A nanobody against a PqqD family protein

The target is a PqqD family protein from Chloroflexota, possibly a single domain of it, and the binder is a 119-residue nanobody. All the structures and binding outcomes here come from prediction, not measurement.

Target sequence: MNNYPIIHPGLTWRLLDGEAVIVSPVTGEIRVLNQVGAEIWQMVANDFTFAQIVSAITKQYGLSAKEAESDLSNFLVDLEDRGLISWQK

Starting design: QVKLQESGGGLVQPGESLTLSCAVSVRGFSRFSMGWYRQAPGKQREMVASISSAGTTNYLDSVKGRFTVSRDNTKNTVKLQMNSLKPEDTAIYYCNAKIPFVRTGGEYWGQGTQVTVSS

Backbone model:
């Protein structure tokens, strides 16, 4: 069973100069994802699985699979903790 | 809130050792990438050592082989072992924590601890 991340419906975000600007629906705080983070965010918006995202960032940015998987997991769990994404089974 | 508290700085002679420690008050410490930076008077802050959540380390060339960074995810601490200290290592040392892929809202700094190596 492969989970995949889902951006919360109605979340306000946009791309600006290759970065993603996200407004927290709860606090109104602004979070900016860097270029790599913005690309990951867009993959999430296009229903990529965790494994597909790991493969994409490993290939594009030359990260080891171990580092990519760890960094991606940490990033997505942080987004979930902030109420910006959830997981679909 | 995330709080970082450095300790272990001091005055030492060239060739001596110090251990810096950073106590990190944060939920999910194991998810953070941790680092040590330093800033000498009149100079820019520079990365000295880093340790990823997966345990991968990186070092400034001038400290490689003398400094060792480590982390303890059960105690939420990061340490910098500094051996064979030189006067050029004199600086304020800062602990840093960050979540990957985030530019705004994912990076935190400690207050710094002074390390002075007499010349």

Residues are numbered sequentially along each chain, without an antibody numbering scheme. The binder's CDR3 loop lies along a target strand, with R103 and T104 making backbone hydrogen bonds to target V32. Binder F101 bonds to the backbone of target N34 and nestles among V36, G37, I40, D71 and F75, while I99 and V102 lie alongside. From CDR2, S53 and T56 hydrogen-bond to a target helix. In CDR1, R31 forms a salt bridge with target D81. The target has an R31 too, so watch which chain is meant.

Each candidate is made from the best design so far and compared with it. Replacements are always in the binder and are kept only when the candidate does better.

Candidate 1. Predicted binding after S53L, F101S and T104M deteriorates sharply. No reliable pose emerges, so only the old contacts can guide us. Leucine cannot make the side-chain hydrogen bonds that S53 offers target S70 and N74, and serine would leave the F101 pocket largely empty. Either could be costly.

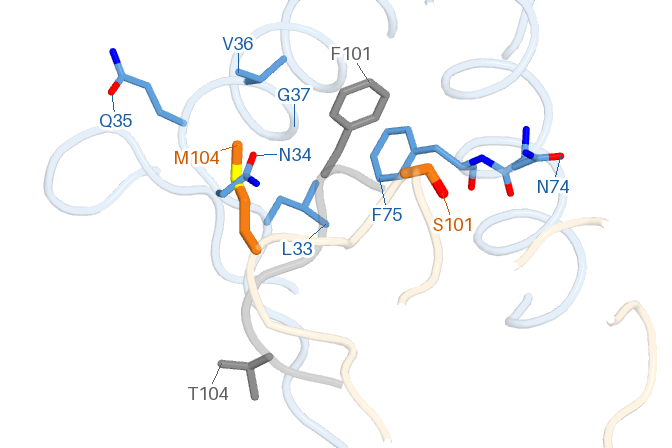
F101S and T104M overlaid on the earlier pose near target N34, V36 and F75, with old side chains gray, new ones orange and target residues blue. These views use one predicted model apiece and draw its polar contacts as dashes; the text counts only contacts that most of the models share.

Candidate 2. S53Y, F101W and V102L have a marked consequence for modelled complex formation: a large loss. The binder's placement becomes uncertain. All three side chains grow, which may crowd the surface around target N74 and F75.

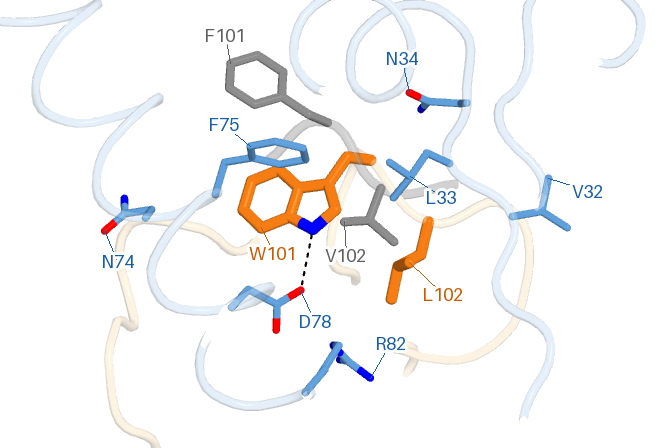
F101W and V102L beside target L33, N34 and F75.

Candidate 3. If I99F, R103T and T104S are introduced, binding is predicted to improve. I99 touches only target D78, whereas the broader phenylalanine also reaches N74 and F75. T103 trades the salt bridge with target E19 for a hydrogen bond and adds another to the N34 backbone. S104 gains hydrogen bonds to target R31 and V32. Binder P100 loses touch with N74, but the overall fit seems closer. All three replacements carry forward, sharing the credit.

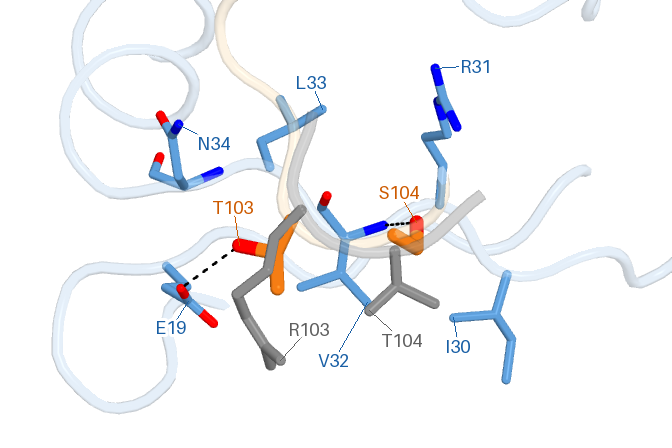
R103T and T104S with target E19, R31, V32 and N34.

Candidate 4. Computed binding after G28N and G105D improves. Position 28, in CDR1, has no lasting target contact before or after, and position 105, in CDR3, still only grazes target R31. Binder T56 now rests against target E67, but the contacts do not really explain the gain. Both replacements are kept.

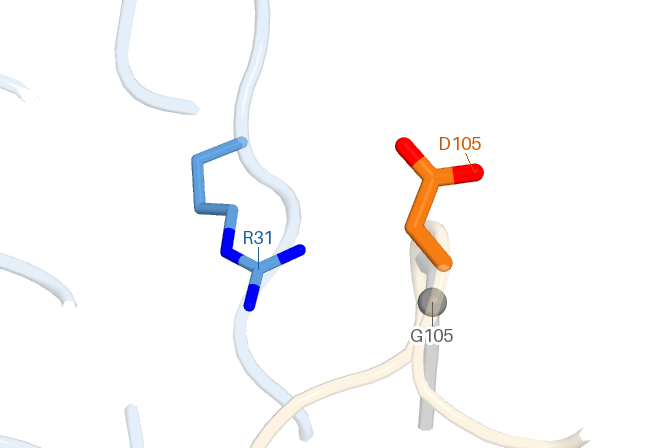
G105D near target R31.

Candidate 5. For F99L and S104V, the predicted consequence is a large loss. Leucine keeps only target D78, giving up the ring's contacts with N74 and F75. V104 still touches target V32 but loses both hydrogen bonds to it. A new backbone bond from binder D105 to target R31 apparently cannot make up for this.

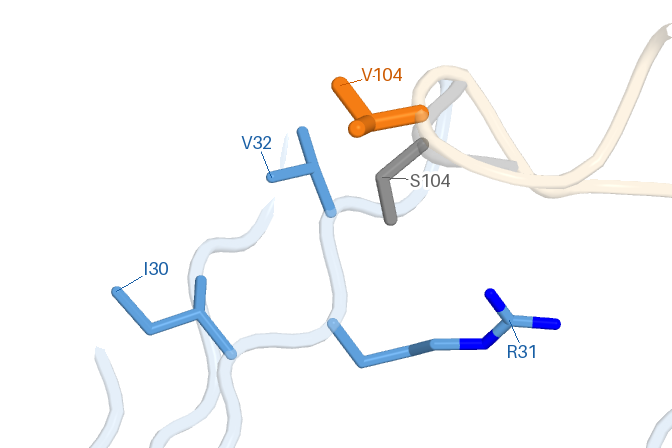
S104V alongside target I30, R31 and V32.

Candidate 6. If S52N, F99M and V102I go in, binding is expected to weaken greatly. The model cannot settle on a complex. In the best design so far, S52 of CDR2 hydrogen-bonds to target E67, while F99 and V102 both lean on F75. Reshaping those two neighbours together may spoil their shared nonpolar contact.

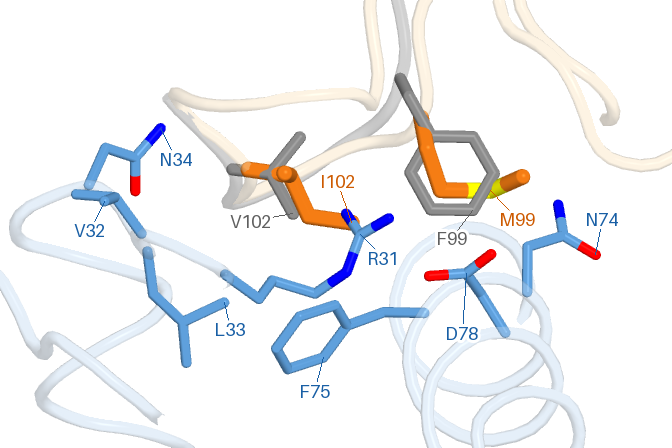
V102I and F99M around target R31, N74, F75 and D78.

Candidate 7. Predicted binding after R31D and D105S falls steeply, leaving no trustworthy pose. Binder R31 lies across target N74 and V77 and pairs with D81. Aspartate would put a negative charge near both D78 and D81, a likelier culprit than the change at peripheral position 105.

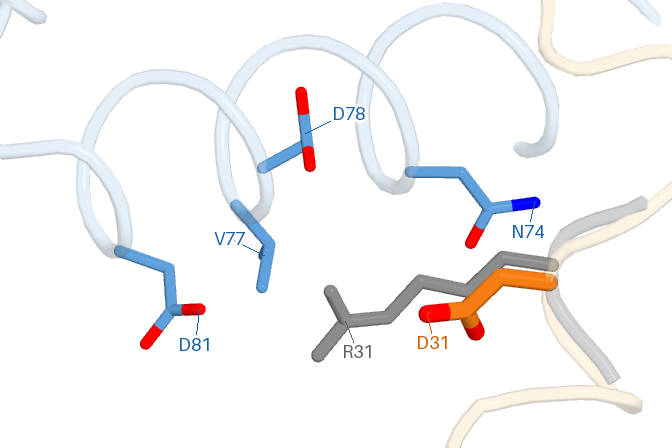
Binder R31D facing target N74, V77, D78 and D81.

Candidate 8. N28Y, F99H and F101W bring a large loss in modelled complex formation. The docking is too uncertain to read. N28 has no steady contact to lose, but histidine is more polar than F99 beside target F75, and tryptophan may again be too bulky for the F101 pocket.

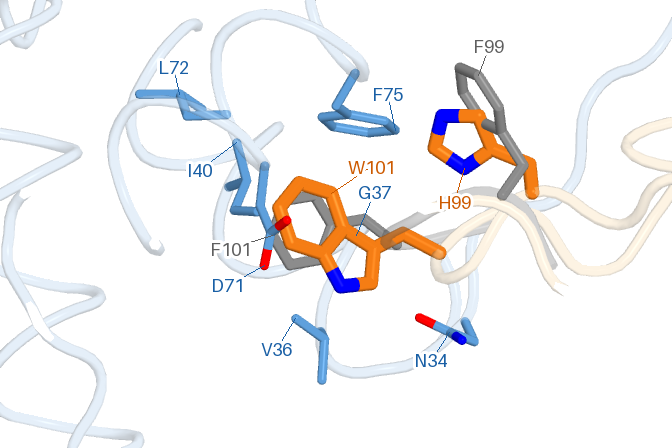
F101W and F99H near target V36, I40, D71 and F75.

Candidate 9. If S53D, T56S and F101P are introduced, binding is predicted to weaken severely. No dependable complex forms. Proline has neither the phenyl ring nor a backbone NH to offer near target N34. D53 brings negative charge toward an acidic helix, and S56 lacks a methyl group that may help T56 rest against target E67.

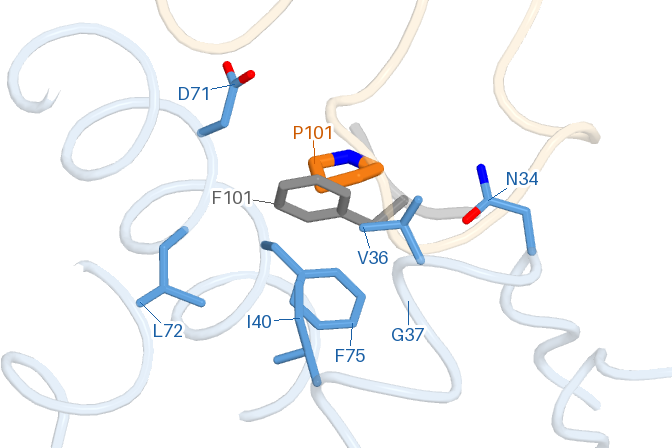
F101P overlaid on the earlier pose among target N34, G37, I40 and F75.

Candidate 10. Computed binding after A54G, T56K and F101Y deteriorates greatly. Glycine loses the contact that A54, in CDR2, makes with target K66, while K56 swaps a hydrogen bond to E67 for a salt bridge. Y101 keeps all of phenylalanine's contacts, though its hydroxyl may sit poorly in a mostly nonpolar pocket. Two backbone hydrogen bonds also vanish: binder R31 to target N74, and binder S104 to target R31. A new salt bridge is no guarantee of a better design.

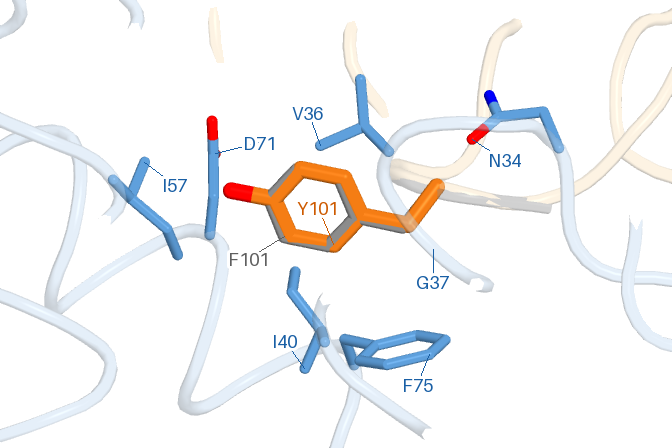
F101Y with target V36, G37, I40, I57 and F75.

Candidate 11. The consequence of R31P, V102R and S104D is a large predicted loss, with the binder's position unresolved. Proline removes the salt bridge to target D81. Arginine puts a long, charged side chain where V102 meets target F75, and close to the target's own R31. The effect of D104 cannot be separated from these.

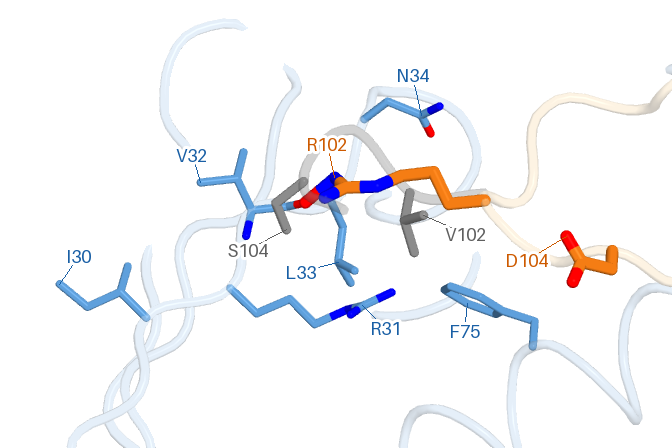
V102R and S104D near target R31, V32 and F75.

Candidate 12. If R31F, S104I and D105Y are made, binding is expected to drop sharply. The prediction offers no credible arrangement. Phenylalanine cannot pair with target D81, and isoleucine lacks the hydroxyl that S104 can offer the V32 backbone. Position 105 has little contact to lose.

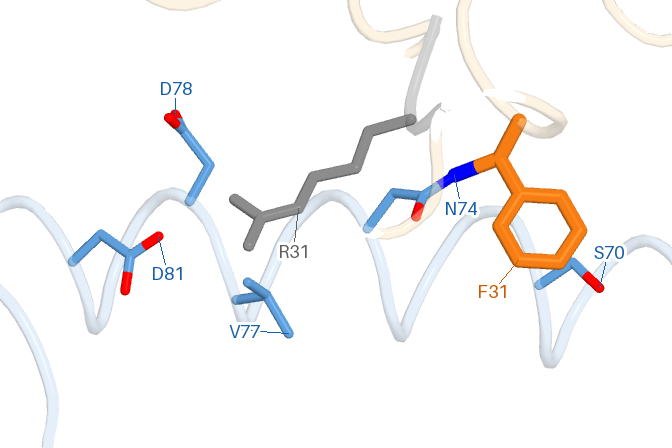
Binder R31F beside target N74, V77 and D81.

Candidate 13. Predicted binding after R31G, F101Y and T103V deteriorates, though less drastically. G31 only brushes target N74 and loses V77 and D81. Y101 again keeps the pocket contacts, while V103 holds target V32 but lets go of E19. Binder S53 shifts a hydrogen bond from target N74 to D71, T56 loosens against E67, and D105 approaches the like-charged target E29. Losing the arginine plausibly contributes, although the complex can evidently be modelled without it.

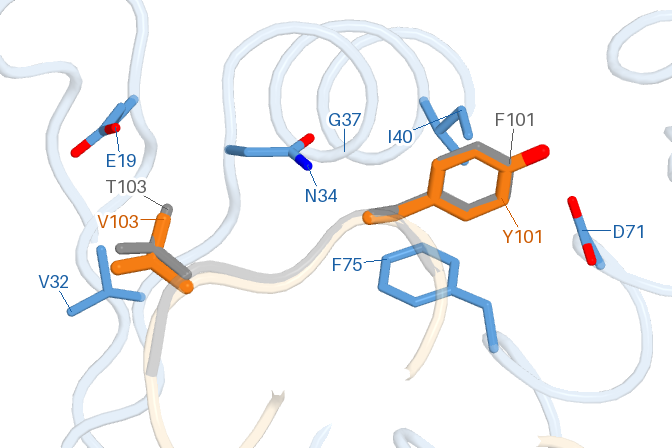
F101Y and T103V with target E19, V32, I40 and F75.

Candidate 14. For F101V and S104I, the modelled consequence is a large loss, and the pose is in doubt. Valine is nonpolar but probably too short to span the pocket from target G37 to F75. I104 again removes the polar side chain beside target V32.

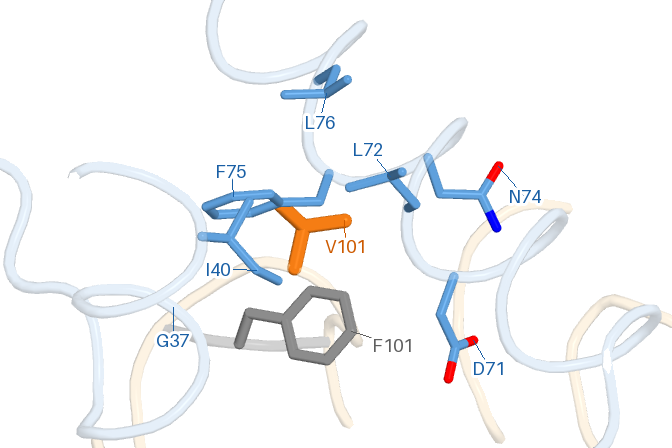
F101V overlaid on the earlier pose near target G37, I40, D71 and F75.

Candidate 15. If S52H, T103L and S104Q are introduced, binding is predicted to improve. Where S52 hydrogen-bonds to target E67, the longer histidine lies against it and bonds to D71. L103 gives up the hydrogen bonds to target E19 and N34, settling against V32 and N34. Q104 loses serine's extra bond to V32, yet both positions keep their backbone pairing. Binder T56 loses some contact with E67. Better surface coverage may outweigh the lost bonds, and all three replacements carry forward.

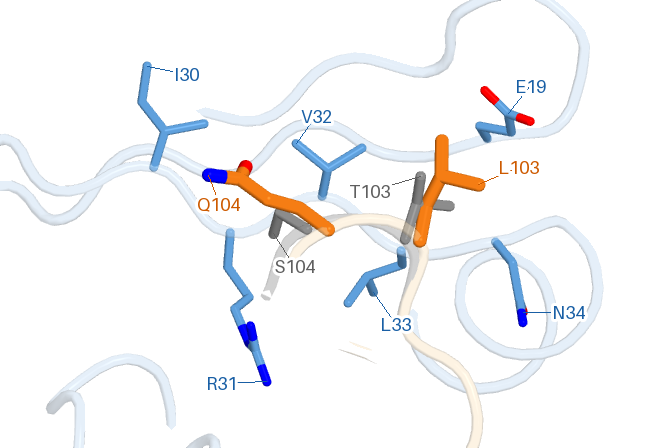
T103L and S104Q along target E19, R31, V32 and N34.

Candidate 16. Computed binding after N28E, V102S and L103F declines steeply, and no pose is convincing. N28 now just skims target D81, which could repel a glutamate. Serine removes the nonpolar contact of V102 with target F75, and phenylalanine may fit beside V32 less well than leucine.

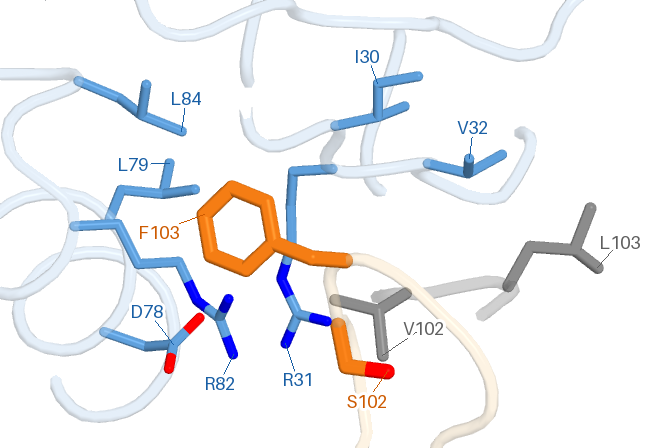
L103F and V102S overlaid on the earlier pose near target I30, R31 and V32.

Candidate 17. F99I and F101I produce a large loss in predicted complex formation. The binder cannot be placed reliably once both rings touching target F75 are gone. The starting design docks with I99, so suspicion falls more on I101, whose branched shape may fill the pocket poorly.

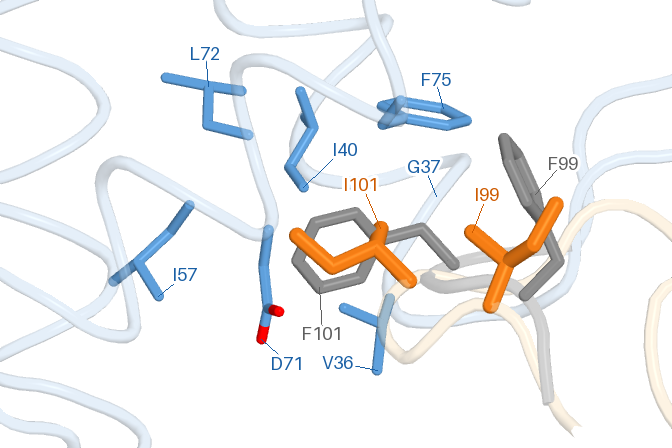
F101I and F99I near target V36, I40, D71 and F75.

The best design overall is candidate 15, carrying G28N, S52H, I99F, R103L, T104Q and G105D relative to the start. It is predicted to bind far better than the starting design, and its interface is modelled with confidence.

Final design: QVKLQESGGGLVQPGESLTLSCAVSVRNFSRFSMGWYRQAPGKQREMVASIHSAGTTNYLDSVKGRFTVSRDNTKNTVKLQMNSLKPEDTAIYYCNAKFPFVLQDGEYWGQGTQVTVSS

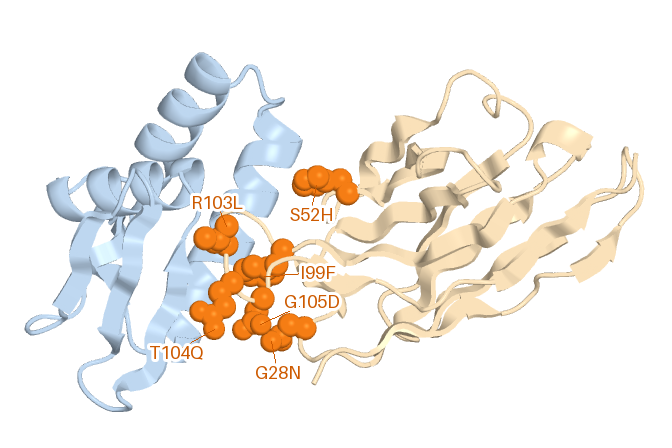
The whole final complex, with the target pale blue, the binder pale orange and side chains that differ from the start as orange spheres.

The predictions favor a CDR3 that pairs its backbone with target V32 and N34 and sets phenylalanine at 101 into the pocket around G37, I40 and F75. Every candidate that changes F101 fares worse, although none changes it alone. Beside it, they favor phenylalanine at 99 and valine at 102, both against target F75. Position 103 accepts threonine or leucine and needs no salt bridge to E19, while 104 does best with an uncharged polar side chain such as serine or glutamine.

Along the acidic target helix, the predictions favor arginine at binder 31 for D81, and hydrogen-bonding groups in CDR2: H52 for D71, S53 for S70 and N74, and T56 for E67. They argue against adding negative charge opposite this helix, resizing the side chains at 101 and 102, or disturbing the backbone pairing with V32.